One glutamate stood out at this site, perched on a helix beside a hydrophobic patch and offering a binder charge, hydrogen bonds and a surface to lean on. It belonged to our target, a plasmid stabilization protein from the DPANN group.

The target sequence was: MYEIFLQPPAEHFIKNLIKEKQKKILDKIEELSENPQKGHELLGRLKGLRSLRIDTYRVIYKIKSAKLIVYVLSVGNRGNVYSKNIQNP

We began with this antibody Fv, numbered sequentially along each chain: VH: QVQLVQSGSEVKKPGASVKVSCKASGYTFTKYYISWVRQAPGQGLEWMGWINTQNGNTKYGNNLQGRVTVTTDTSTATAYMEVRSLTSDDTAVYYCARTNNKRFSPGIDVWGQGTLVTVSS VL: DVVMTQSPLSLPVTLGQPASISCRSSQSLTFGNLFDDLNWFQQRPGQSPRRLIYKADDRASGVPDRFSGSGSGTTFTLKISRVEAEDVGIYYCMQVLQLPWTFGQGTKVEIK

This is the structural model for those sequences.
């Protein structure tokens, strides 16, 4: 099972949602601990990252397979999450 | 339906050992840990330890160091807890409990029915 | 170890009235800035515990909405908005921040 870390941009976005949406997003992110390939691979400037779809939200994350870690880098609405300045650790 | 069914009550003399079984059903056994929690008569709850059912790794609470062994048999989806060198202070109801060690929902979500172990001379 | 302290330890209640149970931890249970690593359990007479609340304020599946959890950091509350006869029992908080996991002493709720 992979350990999941939320980066500050993801944490801040989730914190500002109503509780029902926070729960839904966190439950889906938790599924990455057993299936980190569940989101689709991104291309272009976001190459090496993945996107998990949750209703109108998208979770941008990176898999560190050697460490069994998933870094959740950003969460946002699908219309603008890909245009954000995402720091890739 | 998720269920944890434990073996029946036991009466033991001081110095004996007891082994309690916990049969899991209704879910994928290796996806959750199993914790053991005890409750002395009229007292509160004490977490005794857990086992990672996928790899067999264990962690134990402070008061039971060296006397408790927790194991699993994945082929039968069964967890076991053995307590050795029993004293009257070990008289309690022993619970197995399905344990979620995930980041965003850690805790115990399903309990067995409990097994009373009575230690008396 | 994280010490969990409940109050009151005995809570006589009147049917149909609200009830409130407090739980305090010896250190903050907050994970990130999102939620707290606290569970609440109900143990009816002669029964095993069942989970009511996780993450301090998330109701477990099948738990009536008269149960709610609140609080953050080191101070937490379980509320029953209208006590029913079936709510008699002992209520425990439990921290799941670090091993060993630890419970509060329990609060016995009984009808007066």
């Amino acid at each position: 099972m992979y350990e999941i870390f939320l980066q500050p941009p993801a944490e801040h976005f989730i914190k500002n949602l109503i509780k029902e949406k926070q729960k839904k997003i966190l439950d889906k992110i938790e599924e990455l601990s057993e299936n980190p390939q569940k989101g689709h691979e991104l291309l272009g400037r976001l190459k090496g990252l993945r996107s998990l779809r949750i209703d109108t939200y998208r979770v941008i994350y990176k898999i560190k397979s050697a460490k069994l870690i998933v870094y959740v880098l950003s969460v946002g609405n699908r219309g603008n999450v890909y245009s954000k300045n995402i720091q890739n650790p | 339906q998720v269920q944890l069914v434990q073996s029946g009550s036991e009466v033991k003399k001081p110095g004996a050992s007891v082994k309690v079984s916990c049969k899991a059903s209704g879910y994928t056994f290796t996806k959750y840990y199993i914790s053991w929690v005890r409750q002395a008569p009229g007292q509160g709850l004490e977490w005794m330890g857990w086992i990672n059912t996928q790899n067999g790794n264990t962690k134990y609470g402070n008061n039971l160091q060296g006397r408790v062994t927790v194991t699993t048999d994945t082929s039968t989806a069964t967890a076991y807890m053995e307590v050795r060198s029993l004293t009257s202070d070990d008289t309690a109801v022993y619970y197995c409990a399905r344990t979620n060690n995930k980041r965003f929902s850690p805790g115990i979500d399903v309990w067995g029915q409990g097994t009373l172990v009575t230690v008396s001379s | 170890d994280v010490v969990m302290t409940q109050s009151p330890l005995s809570l006589p209640v009147t049917l149909g009235q609200p009830a409130s149970i407090s739980c305090r931890s010896s250190q903050s249970l907050t994970f990130g800035n999102l939620f707290d690593d606290l569970n609440w359990f109900q143990q009816r007479p002669g029964q095993s515990p069942r989970r009511l609340i996780y993450k301090a304020d998330d109701r477990a599946s099948g738990v009536p909405d008269r149960f709610s959890g609140s609080g953050s950091g080191t101070t937490f509350t379980l509320k029953i908005s209208r006590v029913e006869a079936e709510d008699v029992g002992i209520y425990y908080c439990m921290q799941v921040l670090q091993l060993p996991w630890t419970f509060g002493q329990g609060t016995k709720v009984e009808i007066k």

Every structure and binding outcome here came from computation, not measurement.

That glutamate was Glu30. Heavy-chain Phe104, in CDR-H3, lay against it and the target's Ile4, Leu6, Leu26 and Ile29. Light-chain CDR-L1 met the target around Glu11, and CDR-L2 reached its Lys19. Each round altered the best design so far, the incumbent.

Round one put isoleucine in place of heavy-chain Lys31, with proline, phenylalanine and asparagine in place of light-chain Gly32, Leu34 and Phe35. The set was predicted to be unfavorable for binding. Isoleucine could not keep the lysine's salt bridge to target Glu34, but no reliable pose emerged to tell us what mattered.

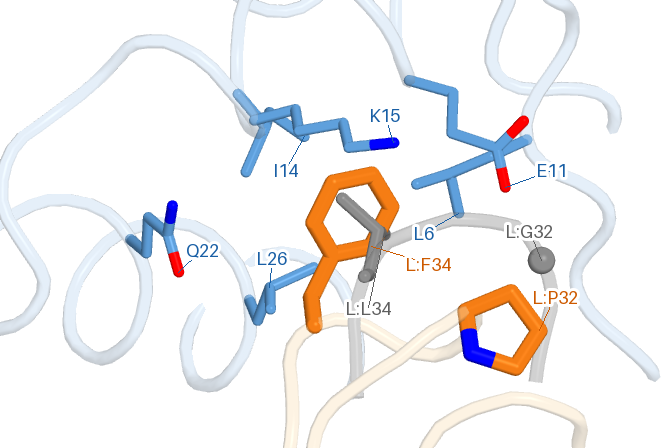
Light-chain Leu34 to phenylalanine and Gly32 to proline near target Glu11, Ile14 and Lys15, with old side chains gray, new ones orange and the target blue. Here and below, any dashes link polar atoms that lie close in one sampled model; only those that persist from model to model count as bonds in the text.

Round two tried arginine and leucine in place of heavy-chain Lys31 and Arg103, with glutamine and histidine in place of light-chain Asn33 and Asp57. Of the two designs, the better predicted binder was the incumbent. Arg103 and Asp57 had formed salt bridges with target Glu3 and Lys19. Losing those charges may have hurt, though the variant's placement was uncertain.

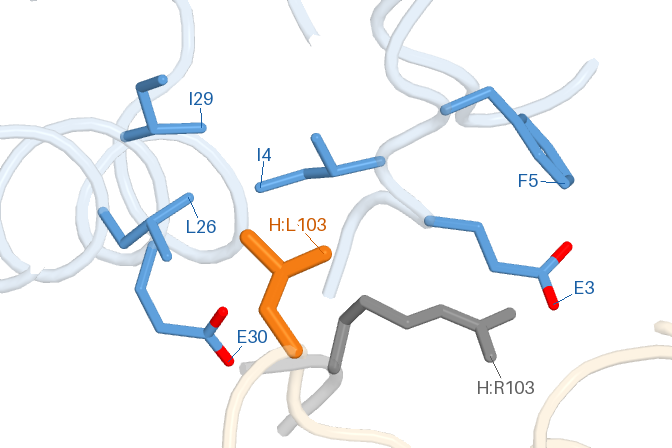
Heavy-chain Arg103 to leucine, near target Glu3 and Glu30.

Round three brought arginine in place of heavy-chain Lys31, with lysine, serine and asparagine in place of light-chain Gly32, Asn33 and Asp57. Together they improved predicted binding. Arg31 kept the salt bridge to target Glu34 and added packing, while Lys32 paired with target Glu11, which glycine had only grazed. Ser33 touched target Lys15 more lightly than asparagine had, and Asn57 held target Lys19 by a hydrogen bond instead of a salt bridge. Better charge matching plausibly helped, though no substitution could take sole credit. All four were carried forward.

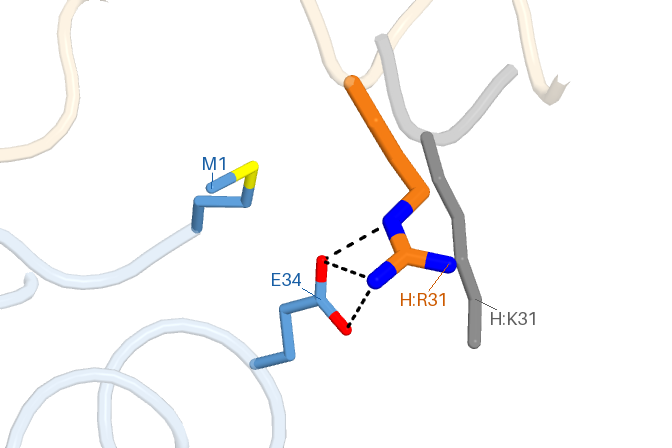
Heavy-chain Lys31 to arginine, with target Met1 and Glu34.

Round four placed tyrosine in place of light-chain Phe31, and the variant was predicted to bind more tightly. Phenylalanine had made no lasting contact, and tyrosine merely brushed target Leu6. But light-chain Ser33 gained a hydrogen bond to target Glu11, suggesting a better-seated loop. The tyrosine stayed.

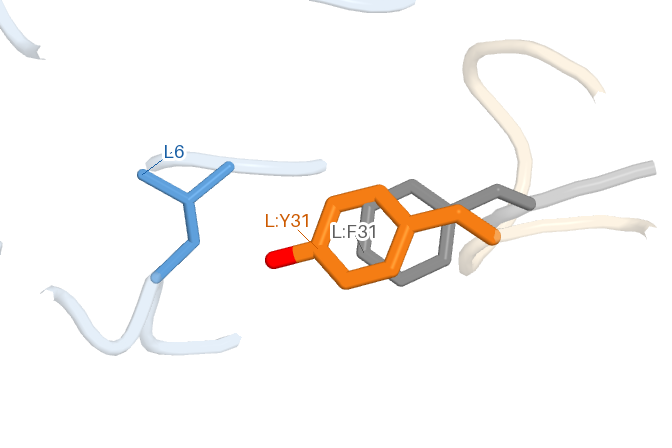
Light-chain Phe31 to tyrosine, beside target Leu6.

In round five, serine in place of heavy-chain Phe104 was computed to be strongly unfavorable for binding. The ring had covered the target's hydrophobic patch, which a small polar side chain presumably could not do, and the complex no longer settled convincingly.

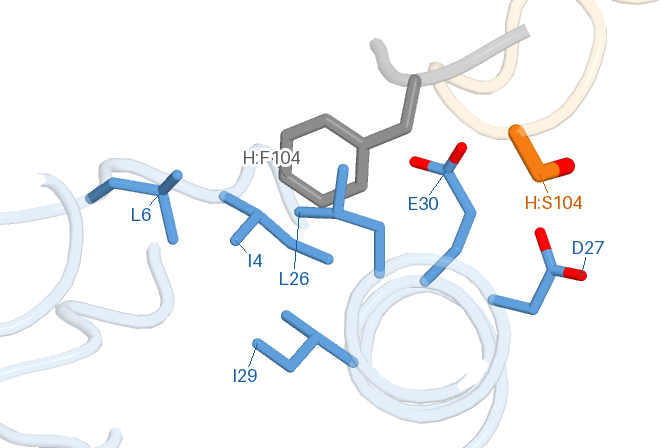
Heavy-chain Phe104 to serine, laid onto the earlier pose among target Ile4, Leu6, Leu26, Ile29 and Glu30.

Round six offered lysine in place of heavy-chain Pro106. The better predicted binder, by far, was the variant. Neither residue held a steady contact, yet heavy-chain Ser105 gained a hydrogen bond to target Glu30, and heavy-chain Arg31 and Lys102 gained packing on target Glu34. Perhaps removing proline freed the loop, or positive charge suited this acidic face. This became the incumbent.

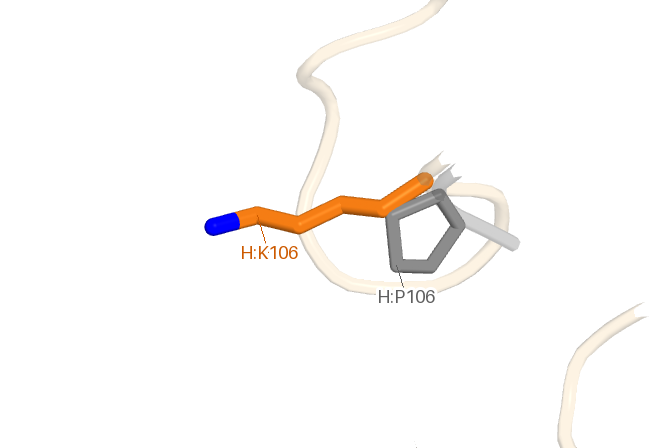
Heavy-chain Pro106 to lysine, with no target residue close enough to draw.

Round seven combined isoleucine in place of heavy-chain Phe104 with phenylalanine, glutamine and alanine in place of light-chain Tyr31, Lys32 and Leu99. These badly impaired predicted binding. Isoleucine kept part of the target's patch but missed Ile4 and Leu6. Gln32 hydrogen-bonded to the target's Leu6 backbone, while light-chain Ser33 lost a hydrogen bond to target Glu11. Poorer coverage of the patch was one possible cause.

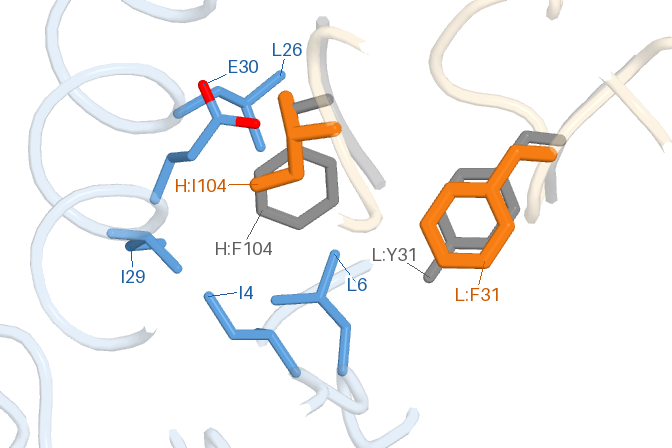
Heavy-chain Phe104 to isoleucine and light-chain Tyr31 to phenylalanine, near target Ile4, Leu6, Leu26 and Ile29.

With tyrosine in place of light-chain Leu34, round eight's variant was expected to bind much more loosely. Leucine had nestled against target Glu11, Ile14 and Lys15. Tyrosine gave up the latter two and reached toward target Leu6, hydrogen-bonding to its backbone. The ring apparently fitted leucine's niche poorly.

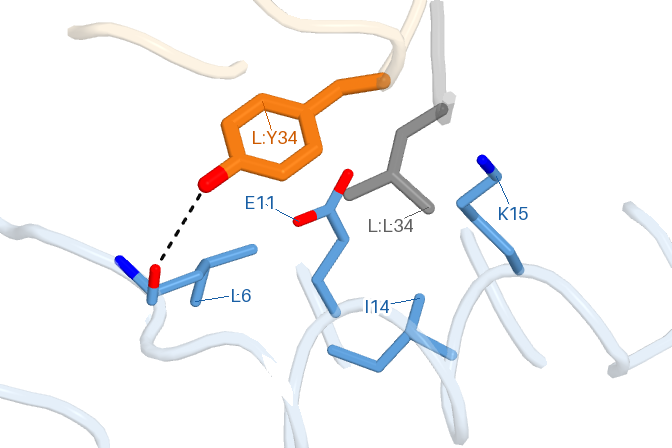
Light-chain Leu34 to tyrosine, with target Leu6, Glu11, Ile14 and Lys15.

Round nine put lysine, aspartate, serine and proline in place of heavy-chain Arg31, Asn100, Arg103 and Phe104. The combination was predicted to be highly unfavorable. Positions 103 and 104 had both made backbone hydrogen bonds to target Glu30. Proline lacks both an amide hydrogen and an aromatic ring, but without a trustworthy pose, blame remained speculative.

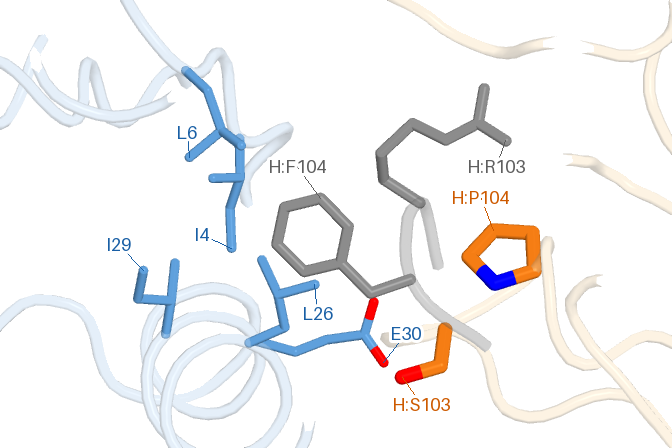
Heavy-chain Phe104 to proline and Arg103 to serine, laid onto the earlier pose near target Leu26, Ile29 and Glu30.

Round ten tested methionine in place of light-chain Ser33, and the incumbent was the better predicted binder. Serine had hydrogen-bonded to target Glu11 through side chain and backbone, whereas methionine only skimmed target Lys15. A small hydroxyl seemed better suited to that carboxylate.

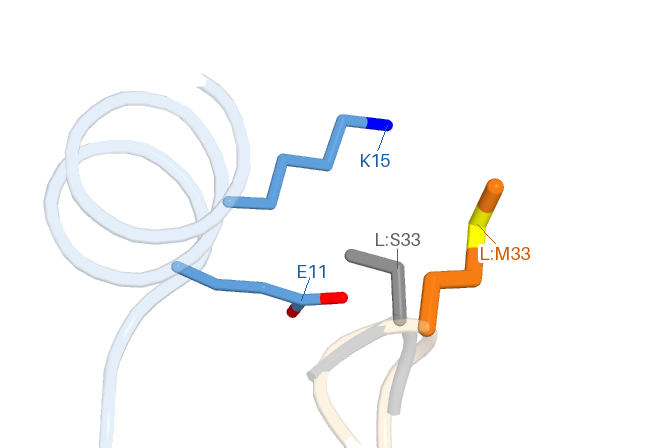
Light-chain Ser33 to methionine, with target Glu11 and Lys15.

In round eleven, valine in place of heavy-chain Lys102 sharply impaired modelled binding. Valine still rested on target Met1 and Glu30, but lost the packing and salt bridge with target Glu34. Salt bridges gained by the light chain did not compensate, so lysine's reach and charge probably mattered.

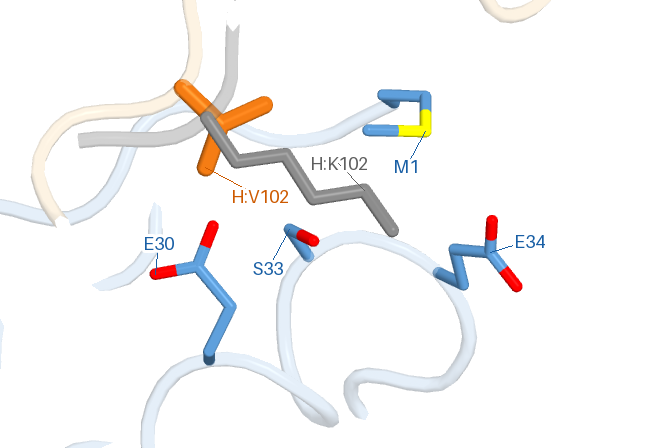
Heavy-chain Lys102 to valine, with target Met1, Glu30 and Glu34.

Round twelve, with aspartate in place of light-chain Leu34, gave much looser predicted binding. Aspartate made a backbone hydrogen bond to target Lys15 but abandoned target Ile14, and heavy-chain Arg31 let go of target Glu34. A carboxylate was likely a poor stand-in for a hydrophobic contact, especially beside target Glu11.

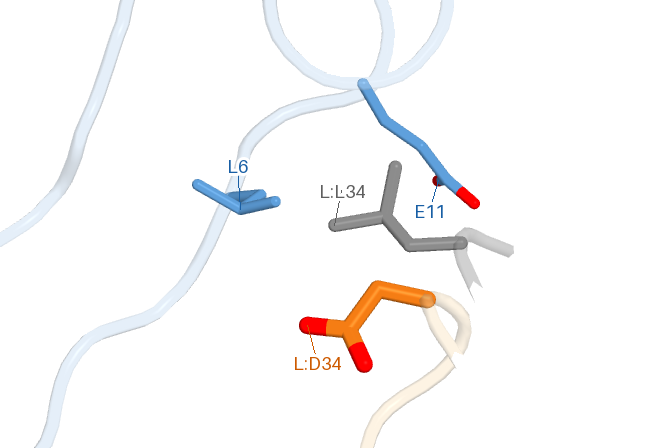
Light-chain Leu34 to aspartate near target Leu6 and Glu11, with the old binder laid onto the new pose.

In round thirteen, tryptophan in place of light-chain Tyr54, a framework residue, was predicted to be roughly neutral. Tyrosine's hydrogen bond to target Lys23 vanished, and tryptophan found no steady partner. That bond appeared dispensable, and the incumbent stayed.

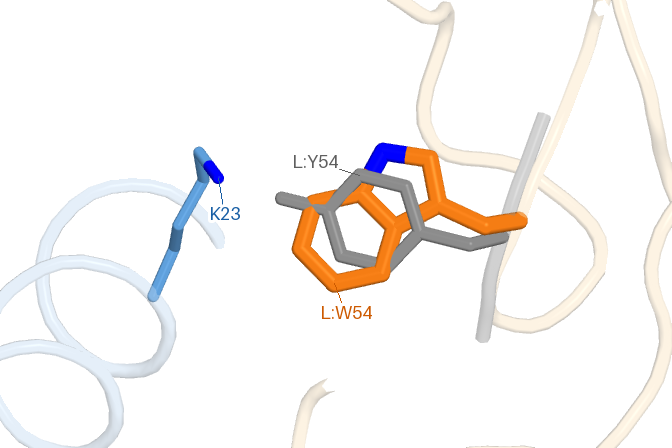
Light-chain Tyr54 to tryptophan, beside target Lys23.

Round fourteen joined leucine in place of heavy-chain Phe104 with isoleucine, tyrosine and arginine in place of light-chain Leu34, Phe35 and Tyr54. The incumbent was by far the better predicted binder. Ile34 preserved leucine's contacts, and Arg54 formed salt bridges with target Asp27 and Glu30. But Leu104 reached only target Ile4 and Ile29, and Tyr35 eased off target Leu26. The new ion pairs seemingly could not repay the lost packing.

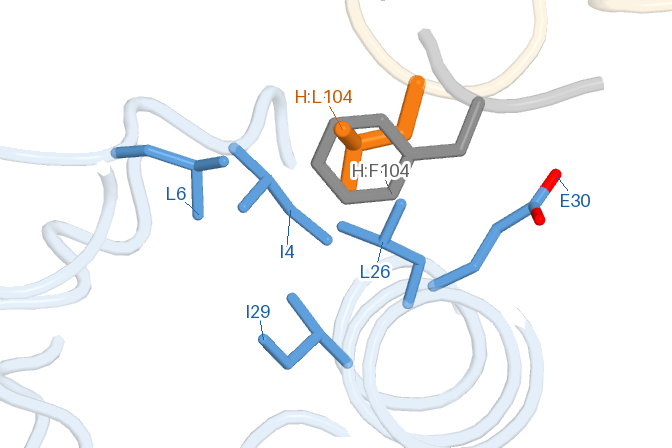
Heavy-chain Phe104 to leucine, among target Ile4, Leu6, Leu26, Ile29 and Glu30.

Round fifteen introduced tyrosine and asparagine in place of heavy-chain Phe104 and Ser105, with arginine and phenylalanine in place of light-chain Lys32 and Tyr54. Conservative as they looked, they greatly impaired predicted binding. Tyrosine's hydroxyl might have been unwelcome in the hydrophobic patch, but with no dependable pose, the contacts could not say.

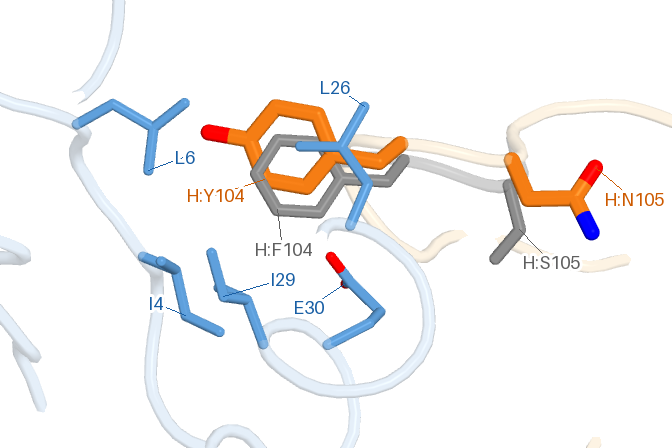
Heavy-chain Phe104 to tyrosine and Ser105 to asparagine, near target Leu26, Ile29 and Glu30.

Round sixteen put tryptophan and histidine in place of heavy-chain Arg31 and Ser105, with histidine and glutamine in place of light-chain Ser33 and Asp58. The variant was computed to bind far more loosely, and its pose shifted. His105 still hydrogen-bonded to target Glu30, but the other substitutions surrendered their links to target Glu34, Glu11 and Lys19. Those combined losses may explain the drop.

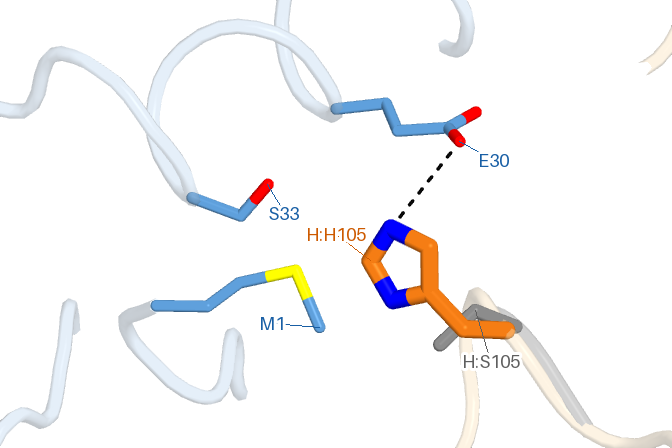
Heavy-chain Ser105 to histidine near target Met1 and Glu30, with the old binder laid onto the new pose.

In round seventeen, threonine in place of light-chain Leu34 was predicted to be very unfavorable. A backbone hydrogen bond to target Lys15 replaced leucine's packing, and heavy-chain Ser105 lost its bond to target Glu30. Like tyrosine and aspartate, threonine missed target Ile14, hinting that this contact helped seat the antibody.

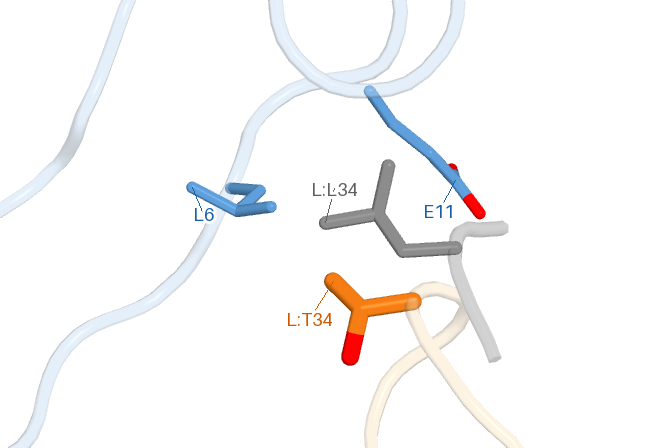
Light-chain Leu34 to threonine near target Leu6 and Glu11, with the old binder laid onto the new pose.

The best design overall was round six's, with a confidently modelled interface and far better predicted binding than the start. It carried heavy-chain Arg31 and Lys106, and light-chain Tyr31, Lys32, Ser33 and Asn57.

Its sequence was: VH: QVQLVQSGSEVKKPGASVKVSCKASGYTFTRYYISWVRQAPGQGLEWMGWINTQNGNTKYGNNLQGRVTVTTDTSTATAYMEVRSLTSDDTAVYYCARTNNKRFSKGIDVWGQGTLVTVSS VL: DVVMTQSPLSLPVTLGQPASISCRSSQSLTYKSLFDDLNWFQQRPGQSPRRLIYKANDRASGVPDRFSGSGSGTTFTLKISRVEAEDVGIYYCMQVLQLPWTFGQGTKVEIK

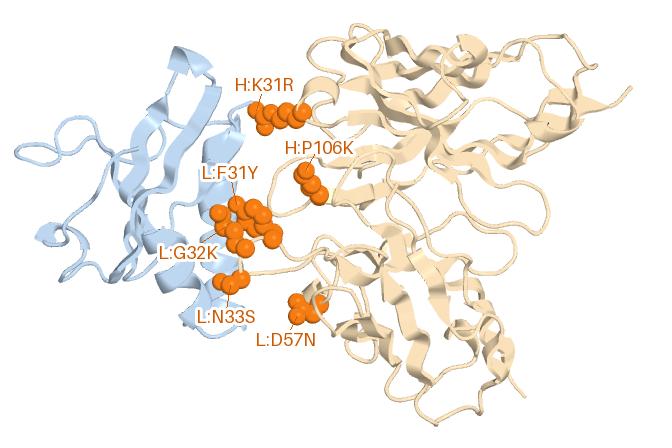
The final complex, with the target pale blue, the binder pale orange and side chains that differ from the start as orange spheres.

So what did this target want? The predictions favored phenylalanine at heavy-chain 104, spanning the target's Ile4, Leu6, Leu26 and Ile29, and leucine at light-chain 34 against its Ile14. Around these, they favored long, positive side chains at heavy-chain 31 and 102 for target Glu34, hydrogen bonds from heavy-chain 103 to 105 for target Glu30, and serine at light-chain 33 for target Glu11, with Lys32 alongside. They also preferred lysine to proline at heavy-chain 106 and tyrosine to phenylalanine at light-chain 31, both apparently indirect effects. They argued against shrinking heavy-chain Phe104 or Lys102, making light-chain 34 polar or bulky, and trading hydrophobic packing for new polar contacts.